Side-chain chemistry of a nanobody against a Leptospira OmpA family protein

An exposed strand edge offers backbone hydrogen bonds, but water can satisfy those too. A binder must replace that water while accommodating the greasy and charged side chains nearby. That is the problem at this site on the OmpA family protein of Leptospira interrogans, where a strand runs beside a helix.

Target sequence: MFDHNSSELKQEAKLELKRIASVLKKYADREIRISGHTDNSGGEEYNRKLSRERALSVLKELRDEQGLEEKRMSYEGYGKSKPIADNSTIQGRQKNRRVDITIVME

Starting nanobody: EVQLVESGGGLVQPGRSLTLSCAASGFRVSDYIMGWYRQAPGKQRELVAAIKFGLRVIADSVKGRFTISRDNAKNSIYLQMNSLRPEDTALYYCAAGQDVVNFRFDYWGQGTQVTVSS

The predicted pose of the binder on its target:
Amino acid sequence: MFDHNSSELKQEAKLELKRIASVLKKYADREIRISGHTDNSGGEEYNRKLSRERALSVLKELRDEQGLEEKRMSYEGYGKSKPIADNSTIQGRQKNRRVDITIVME
Amino acid sequence: EVQLVESGGGLVQPGRSLTLSCAASGFRVSDYIMGWYRQAPGKQRELVAAIKFGLRVIADSVKGRFTISRDNAKNSIYLQMNSLRPEDTALYYCAAGQDVVNFRFDYWGQGTQVTVSS
């Protein structure tokens, strides 16, 4: 979704976000939480800021290109605190450089 | 033959953590919406979490405490359960389906019991 030290969305990520947006539109009125993450490179404060910028980039894409209402969306950066893959490998670090989109269901 | 096998349930004290696993066979978890449901005694089965693509679904009652994840190489999904409460006591089911829009799940595991008690 992102290159190292970047908050710019890759073109493949924009296509995936378009698919996700079609699902989000069908669940109108649900809260959408956008969570940014980094690999374990760099310091905690820097990674928290970068991960928050990544989440914001996704929010802007959904709002501006996909027409989702901003009031439905909240965003946070978690830095390197929530890895989903092995940070000791290149492939694992790439997986950790991500944004997760969560629908809260009642 | 499609199979979903849950594991990792058990008895734990309030405030502790558990990780549930669901190993899938007969299909690729990456091609399906995968989910966790739970059913407490006397209650209806409820959706806890689901995953498809980069999209996650989480029940309001467990948001901030539970996290779903997927490992395509192991063809498995997981439920990380933190800050467990007695209200989380239930039989937890892994489920798989192809209808992400309506959350229609066609395949179900037999469940793994989670009990949260002092």
């Amino acid at each position: 979704m992102f290159d190292h030290n970047s908050s710019e969305l890759k073109q493949e990520a924009k296509l995936e976000l378009k698919r996700i947006a079609s699902v989000l539109k069908k669940y109108a009125d649900r809260e959408i939480r956008i969570s940014g993450h980094t690999d374990n490179s760099g310091g905690e404060e820097y990674n928290r800021k970068l991960s928050r910028e990544r989440a914001l980039s996704v929010l802007k894409e959904l709002r501006d290109e996909q027409g989702l209402e901003e009031k439905r969306m909240s965003y946070e950066g978690y830095g390197k605190s929530k890895p989903i893959a092995d940070n000791s490998t290149i492939q694992g670090r790439q997986k950790n450089r991500r944004v997760d989109i969560t629908i809260v269901m009642e | 033959e499609v199979q979903l096998v849950e594991s990792g349930g058990g008895l734990v004290q309030p405030g502790r953590s558990l990780t549930l696993s669901c190993a899938a066979s007969g299909f690729r978890v990456s091609d399906y919406i995968m989910g966790w449901y739970r059913q407490a005694p006397g209650k209806q089965r409820e959706l806890v979490a689901a995953i498809k693509f980069g999209l996650r679904v989480i029940a309001d009652s467990v948001k901030g405490r539970f996290t779903i994840s997927r490992d395509n190489a192991k063809n498995s999904i997981y439920l990380q359960m933190n800050s467990l409460r007695p209200e989380d006591t239930a039989l937890y089911y892994c489920a798989a389906g192809q209808d992400v829009v309506n959350f229609r799940f066609d395949y179900w595991g037999q469940g793994t019991q989670v009990t949260v008690s002092s």

All structures and effects on binding here are a prediction model's guesses, presumably reasonable ones, and none has been measured. Residues are numbered sequentially along each chain, without an antibody numbering scheme.

At the start, the nanobody's CDR2 loop pairs its backbone with target Ile101, Ile103 and Met105, while CDR3 rests against target Tyr27 and Met105. Every mutation is in the nanobody, and each mutant is compared with the parent, meaning the best design so far.

1. What does Leu55Pro do in CDR2? The mutant is predicted to bind far more weakly. Leu55 nestles among target Ile20, Val23, Ile101 and Ile103, between helix and strand, whereas the proline version cannot be placed reliably. Proline reaches less far and constrains the backbone, so it may spoil both the packing and the neighbouring strand pairing.

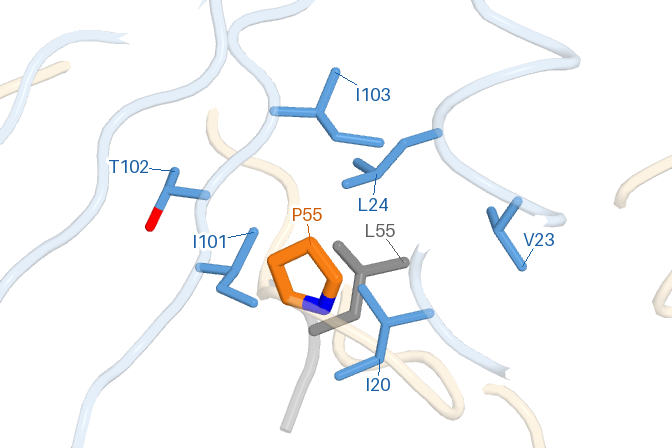
Leu55Pro is overlaid on the parent's pose, with the old side chain gray, the new one orange and target residues, including Ile20, Val23, Ile101 and Ile103, blue. The close-ups each come from a single predicted structure, whose polar contacts are dashed; the text goes by what most predictions agree on, which may be fewer bonds.

2. How does Ala59Phe, further along CDR2, fare? A weaker binder is expected. Alanine only grazes target Met105, and with phenylalanine the model settles on no dependable arrangement. A large ring may be hard to fit so close to the paired backbones.

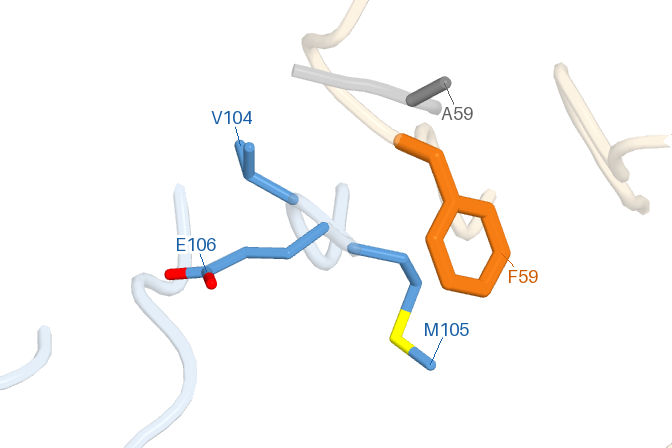
Ala59Phe is overlaid on the parent's pose beside target Val104, Met105 and Glu106.

3. What follows from Asn102Tyr in CDR3? This mutant is predicted to bind more weakly. Asn102 has no lasting contact with the target in this parent, and the tyrosine version has an uncertain placement, so the contacts do not explain the loss.

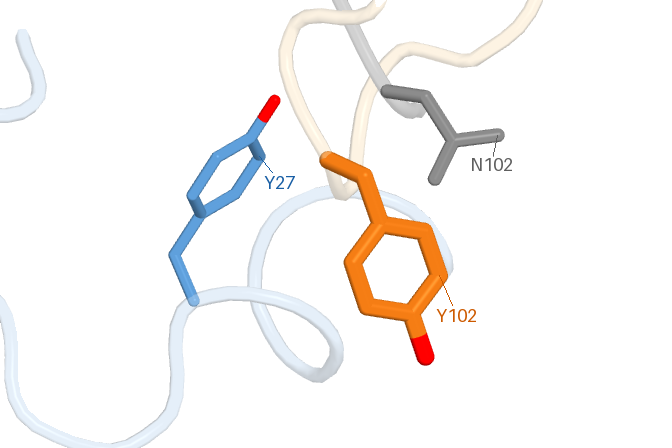
Asn102Tyr is shown with target Tyr27.

4. What happens with Arg56Ile in CDR2? It is predicted to bind far more tightly, and becomes the parent. Arginine forms a salt bridge with target Asp100 and leans on target Thr102. Isoleucine packs against both and keeps the backbone hydrogen bonds to target Ile101 and Ile103, though binder Leu55 loses touch with target Ile101. Side chains branched at the beta carbon suit strands, and compact nonpolar packing is probably worth more here than a flexible charge pair competing with water.

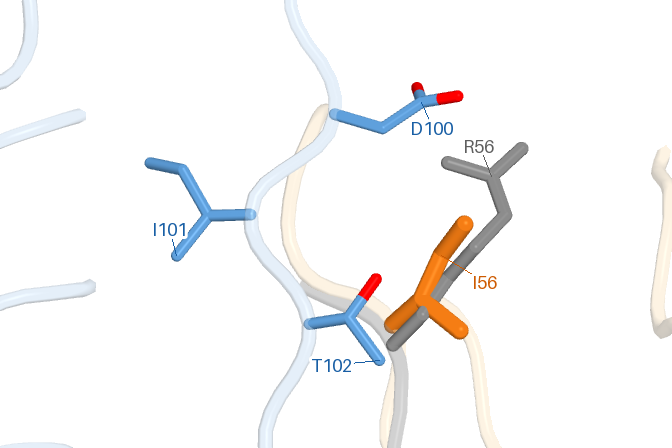
Arg56Ile is shown with target Asp100, Ile101 and Thr102.

5. And Ile56Thr at the same position? The result is expected to be a much weaker binder, so isoleucine stays. Threonine retains the backbone bonds but trades the packing on target Asp100 and Thr102 for a hydrogen bond to the latter. Binder Leu55 also gains contact with target Ile101 and Ile103. Since threonine is beta-branched too, isoleucine's advantage seems to depend on its larger nonpolar surface.

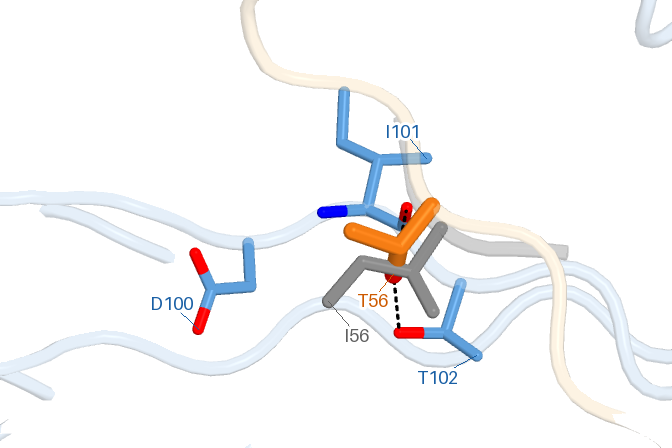
Ile56Thr appears beside target Asp100, Ile101 and Thr102.

6. What is the effect of Val57Glu, next along CDR2? Predicted binding is far weaker. Valine lies against target Ile103 and Met105, and no trustworthy complex emerges with glutamate. The likely cost is stripping water from a carboxylate to set it among nonpolar side chains.

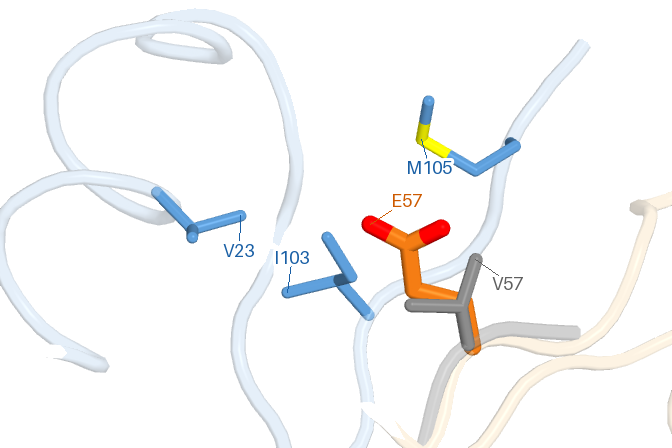
Val57Glu is overlaid on the parent's pose near target Val23, Ile103 and Met105.

7. How does Leu55Tyr compare with the parent? It is predicted to bind much more weakly. Leucine now contacts Ile20 and Val23 on the target helix, while the tyrosine mutant finds no convincing position. A long, rigid ring with a polar tip probably fits this greasy recess poorly.

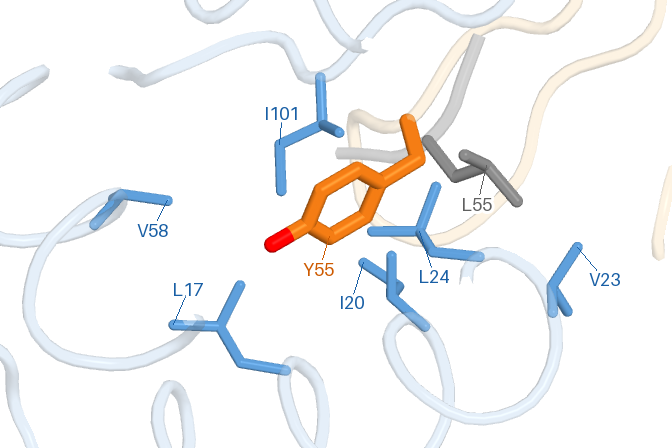
Leu55Tyr is overlaid on the parent's pose among target residues including Ile20, Val23, Leu24 and Ile101.

8. What comes of Phe103Tyr in CDR3? A much weaker binder is expected. Phenylalanine covers target Val23, Tyr27 and Met105, but tyrosine merely brushes the methionine. The hydrogen bond that binder Asn102 makes to target Lys26 in this parent also disappears. The added hydroxyl may be difficult to accommodate, unsettling the adjacent part of the loop.

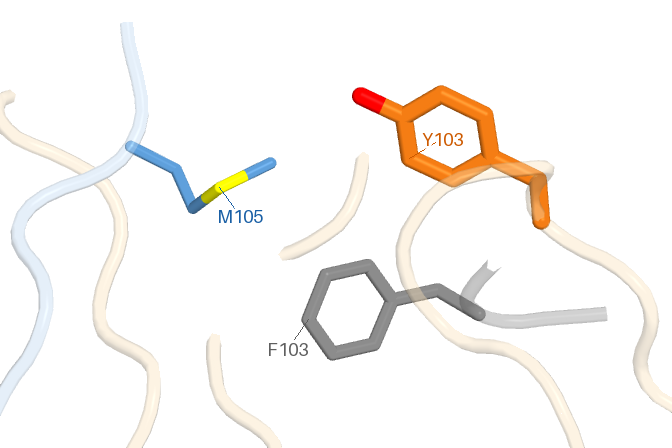
Phe103Tyr is shown with target Met105, with the parent overlaid on the mutant's pose.

9. Where does Asn102Trp lead? The mutant is predicted to bind far more weakly. Asparagine's hydrogen bond to target Lys26 gives way to a glancing contact with target Tyr27, and the nanobody shifts, with its Ile58 now meeting target Thr102. Together with the tyrosine result, this suggests that a bulky aromatic suits this point in CDR3 less well than a small polar group.

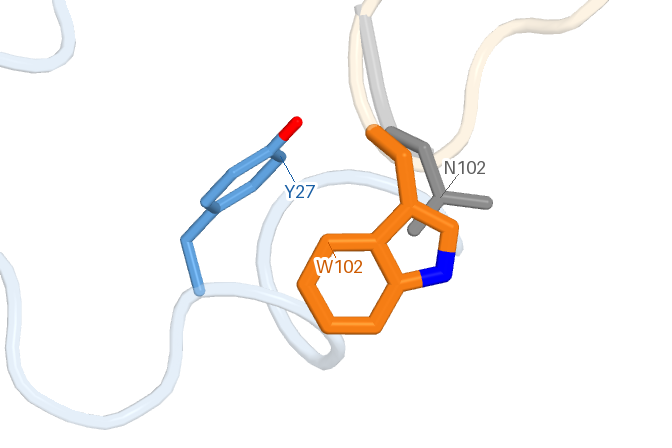
Asn102Trp is shown with target Tyr27, with the parent overlaid on the mutant's pose.

10. What about Leu55Val? This is expected to be a far weaker binder. Leucine reaches target Ile20 and Val23, but with valine the model cannot locate the nanobody with confidence. Valine is also nonpolar, yet it is shorter and branches earlier, so reach and shape appear to matter as well as greasiness.

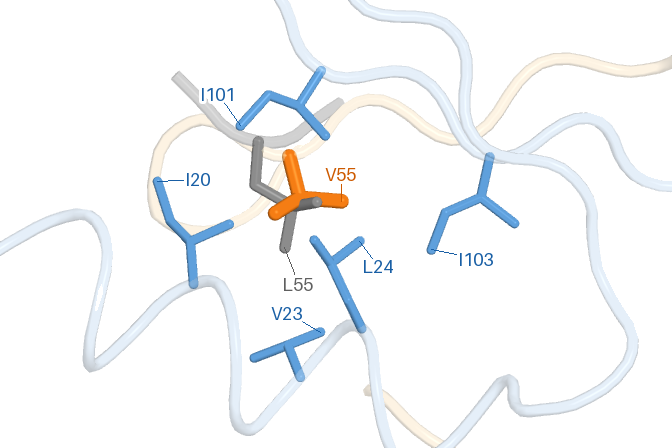
Leu55Val appears with target Ile20, Val23, Leu24, Ile101 and Ile103.

11. How does the design respond to Val57Leu? It is predicted to bind more weakly. Valine touches both target Ile103 and Met105, and leucine keeps only the methionine. Added packing by binder Phe53 and Leu55 does not make up the difference. Moving the branch outward may give a poorer fit against the target strand.

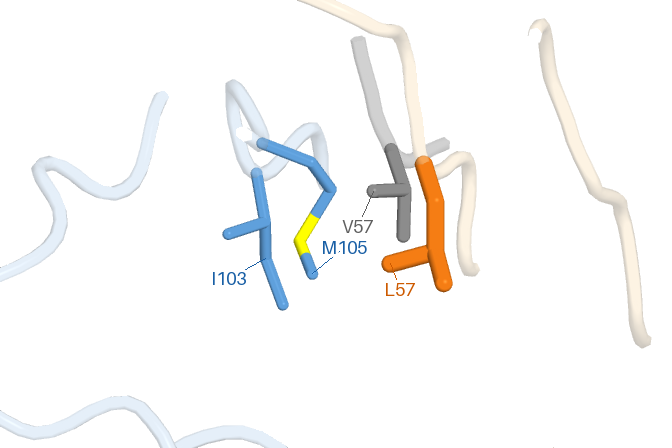
Val57Leu is shown with target Ile103 and Met105.

12. What does Phe103Ile change? The mutant is expected to be a stronger binder and takes over as parent. Isoleucine keeps the contacts with target Val23 and Tyr27 while giving up target Met105, and binder Phe53 picks up target Ala13. A compact aliphatic group may let CDR3 sit more comfortably than a ring does, even though it touches less of the target.

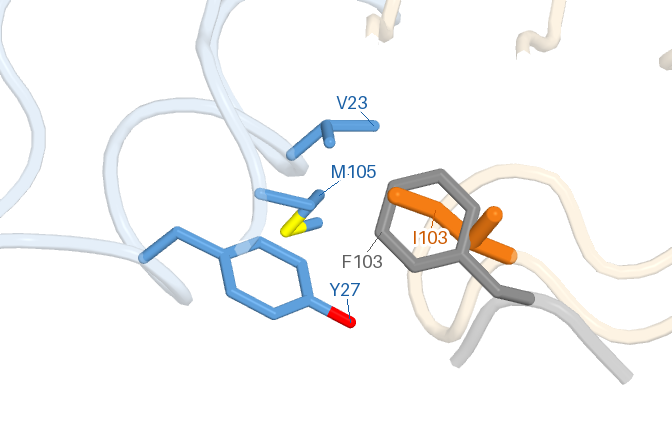
Phe103Ile appears beside target Val23, Tyr27 and Met105.

13. How does Phe53Trp in CDR2 turn out? It is predicted to bind more tightly and is carried forward. Both rings lie on target Glu16 and Ile20, but tryptophan exchanges target Met1 and Ala13 for target Arg19. Backbone hydrogen bonds form from binder Gly54 to target Glu16 and from binder Asn102 to target Tyr27, and binder Val101 meets target Lys26. A salt bridge between binder Asp71 and target Lys95 is lost. The broader ring plausibly covers the helix better, though the gain may also come through these adjustments.

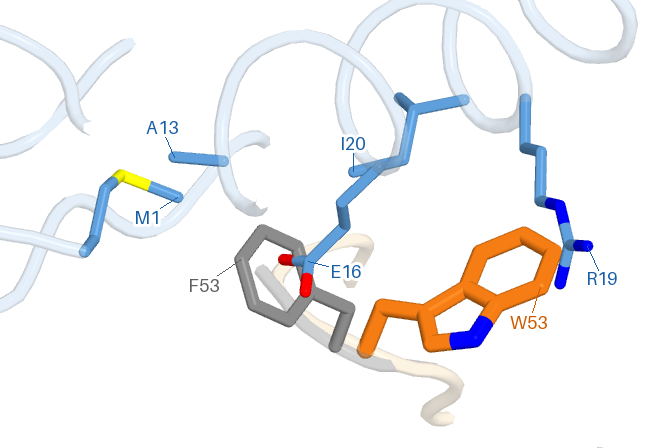
Phe53Trp is shown with target Met1, Ala13, Glu16, Arg19 and Ile20.

14. What results from Val57Met? Predicted binding is about the same, and the parent keeps valine. Methionine touches the same target residues, Ile103 and Met105. Elsewhere, binder Leu47 and Leu55 gain packing and the salt bridge to target Lys95 returns, but binder Asn102 loses its bond to target Tyr27. An unbranched, flexible chain may adapt where leucine cannot.

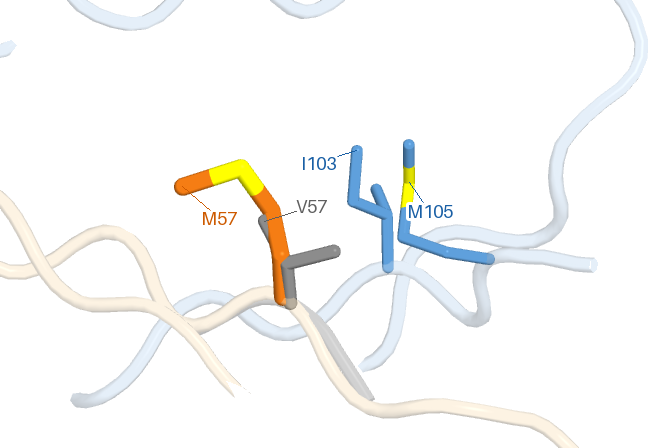
Val57Met appears with target Ile103 and Met105.

15. What does Val101Leu do in CDR3? The mutant is expected to bind about as tightly as the parent, which is retained. Valine rests on target Lys26, and leucine extends that contact to target Ser22, while binder Ile58 gains target Thr102. The extra contact may be too exposed to add much.

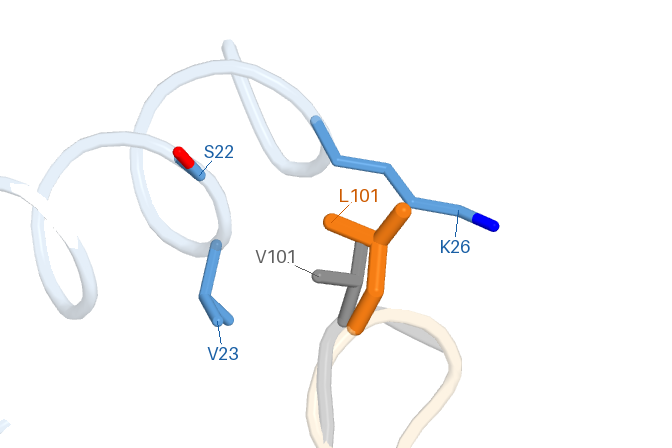
Val101Leu is shown with target Ser22, Val23 and Lys26.

16. How does Gly54Ser in CDR2 fare? No real change in binding is predicted, so glycine stays. Serine preserves glycine's backbone hydrogen bonds to target Glu16 and Ile101, and its hydroxyl adds bonds to target Glu16 and the backbone of target Val99. These may only repay the cost of taking the polar groups out of water.

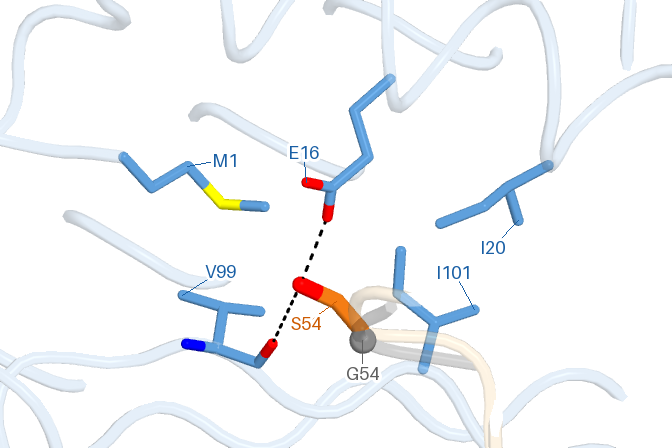
Gly54Ser appears among target Met1, Glu16, Ile20, Val99 and Ile101.

17. What happens with Ile103Met in CDR3? An equally strong binder, or nearly so, is expected, and the parent is unchanged. Binder Ile103 contacts only target Tyr27 in this parent, while methionine also reaches target Met105. The backbone bond to target Tyr27 passes from binder Asn102 to Val101. This position seems to accept either nonaromatic, nonpolar shape.

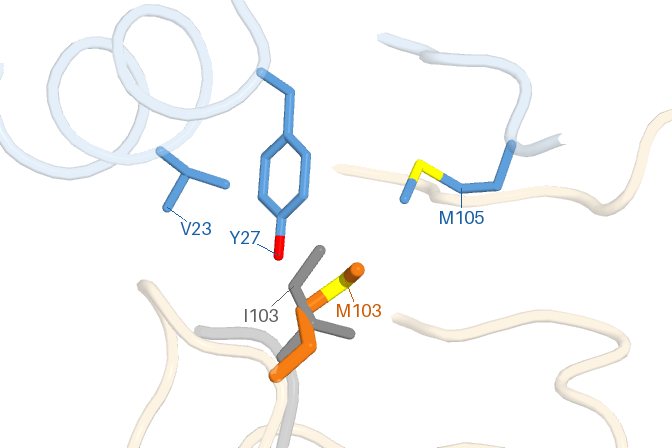
Ile103Met is shown with target Val23, Tyr27 and Met105.

18. What is the effect of Leu55Asp? The mutant is predicted to bind far more weakly and is set aside. Leucine packs against target Ile20 and Val23, whereas aspartate leaves the complex without a reliable geometry. A short, charged side chain would presumably lose that packing and find nothing to offset its charge.

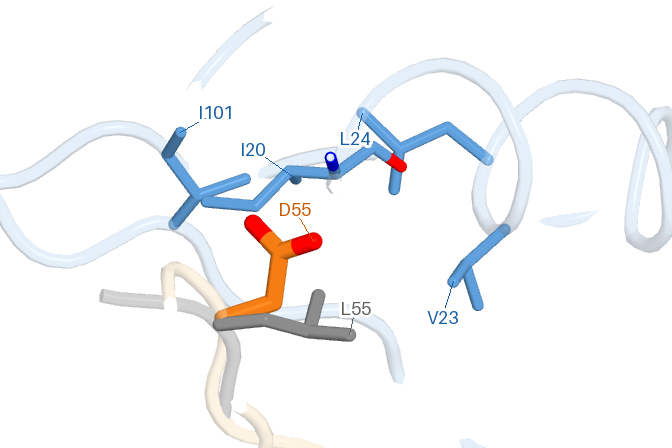
Leu55Asp is overlaid on the parent's pose near target Ile20, Val23, Leu24 and Ile101.

19. How does Gly54Asn compare? It is predicted to bind about as well as the parent, so glycine is kept. Asparagine holds the backbone pairing with target Ile101 and loses the bond to target Glu16. It also touches target Met1 and hydrogen bonds to target Asp100 and the backbone of target Val99, while binder Lys63 gains a salt bridge with target Glu31. As with serine, the new polar contacts may roughly balance their cost.

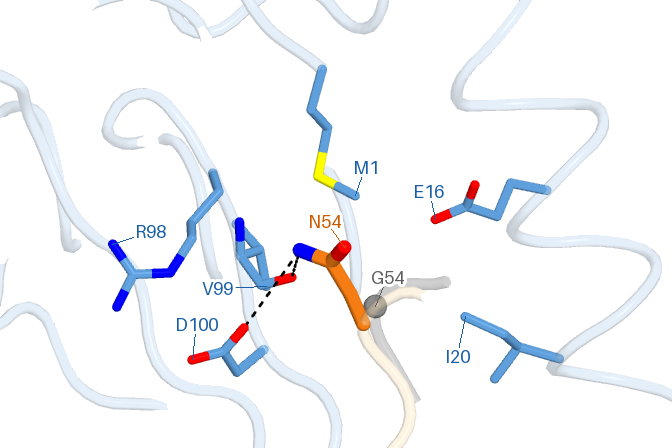
Gly54Asn appears with target residues including Met1, Glu16, Val99 and Asp100.

The best design overall carries Arg56Ile, Phe103Ile and Phe53Trp. It is predicted to bind far more tightly than the starting nanobody, and its interface is modelled with confidence.

Its sequence: EVQLVESGGGLVQPGRSLTLSCAASGFRVSDYIMGWYRQAPGKQRELVAAIKWGLIVIADSVKGRFTISRDNAKNSIYLQMNSLRPEDTALYYCAAGQDVVNIRFDYWGQGTQVTVSS

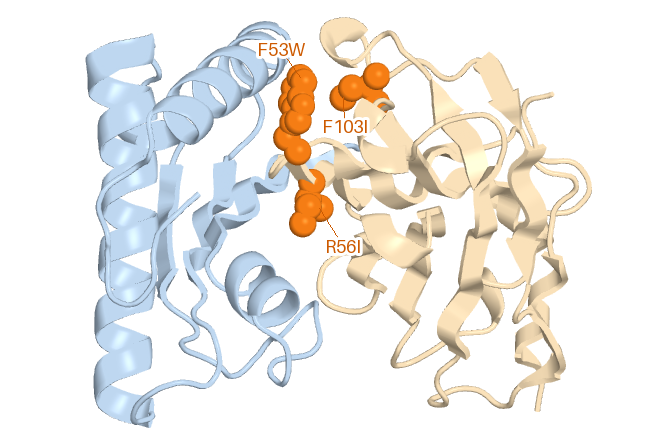
The whole final complex is shown with the target pale blue, the binder pale orange and the side chains that differ from the start as orange spheres.

The predictions favor a binder that pairs with the target's strand edge and surrounds that pairing with well-fitted nonpolar side chains. Binder Gly54, Ile56, Ile58 and Asp60 supply the backbone bonds to target Ile101, Ile103 and Met105. Against the target helix, the preferred residues are tryptophan at binder position 53 and leucine at 55, where every replacement tried is expected to weaken binding greatly. Along the strand, they are isoleucine at 56 and valine or methionine at 57.

In CDR3, the predictions favor asparagine at 102, near target Lys26, and isoleucine or methionine at 103, against target Tyr27. Binder positions 54 and 101 allow some latitude, with serine or asparagine at the first and leucine at the second bringing no clear gain. The choices to avoid in the binder are a negative charge at 55 or 57, proline or a change of size at 55, arginine or threonine at 56, leucine at 57, and aromatic rings at 59, 102 or 103.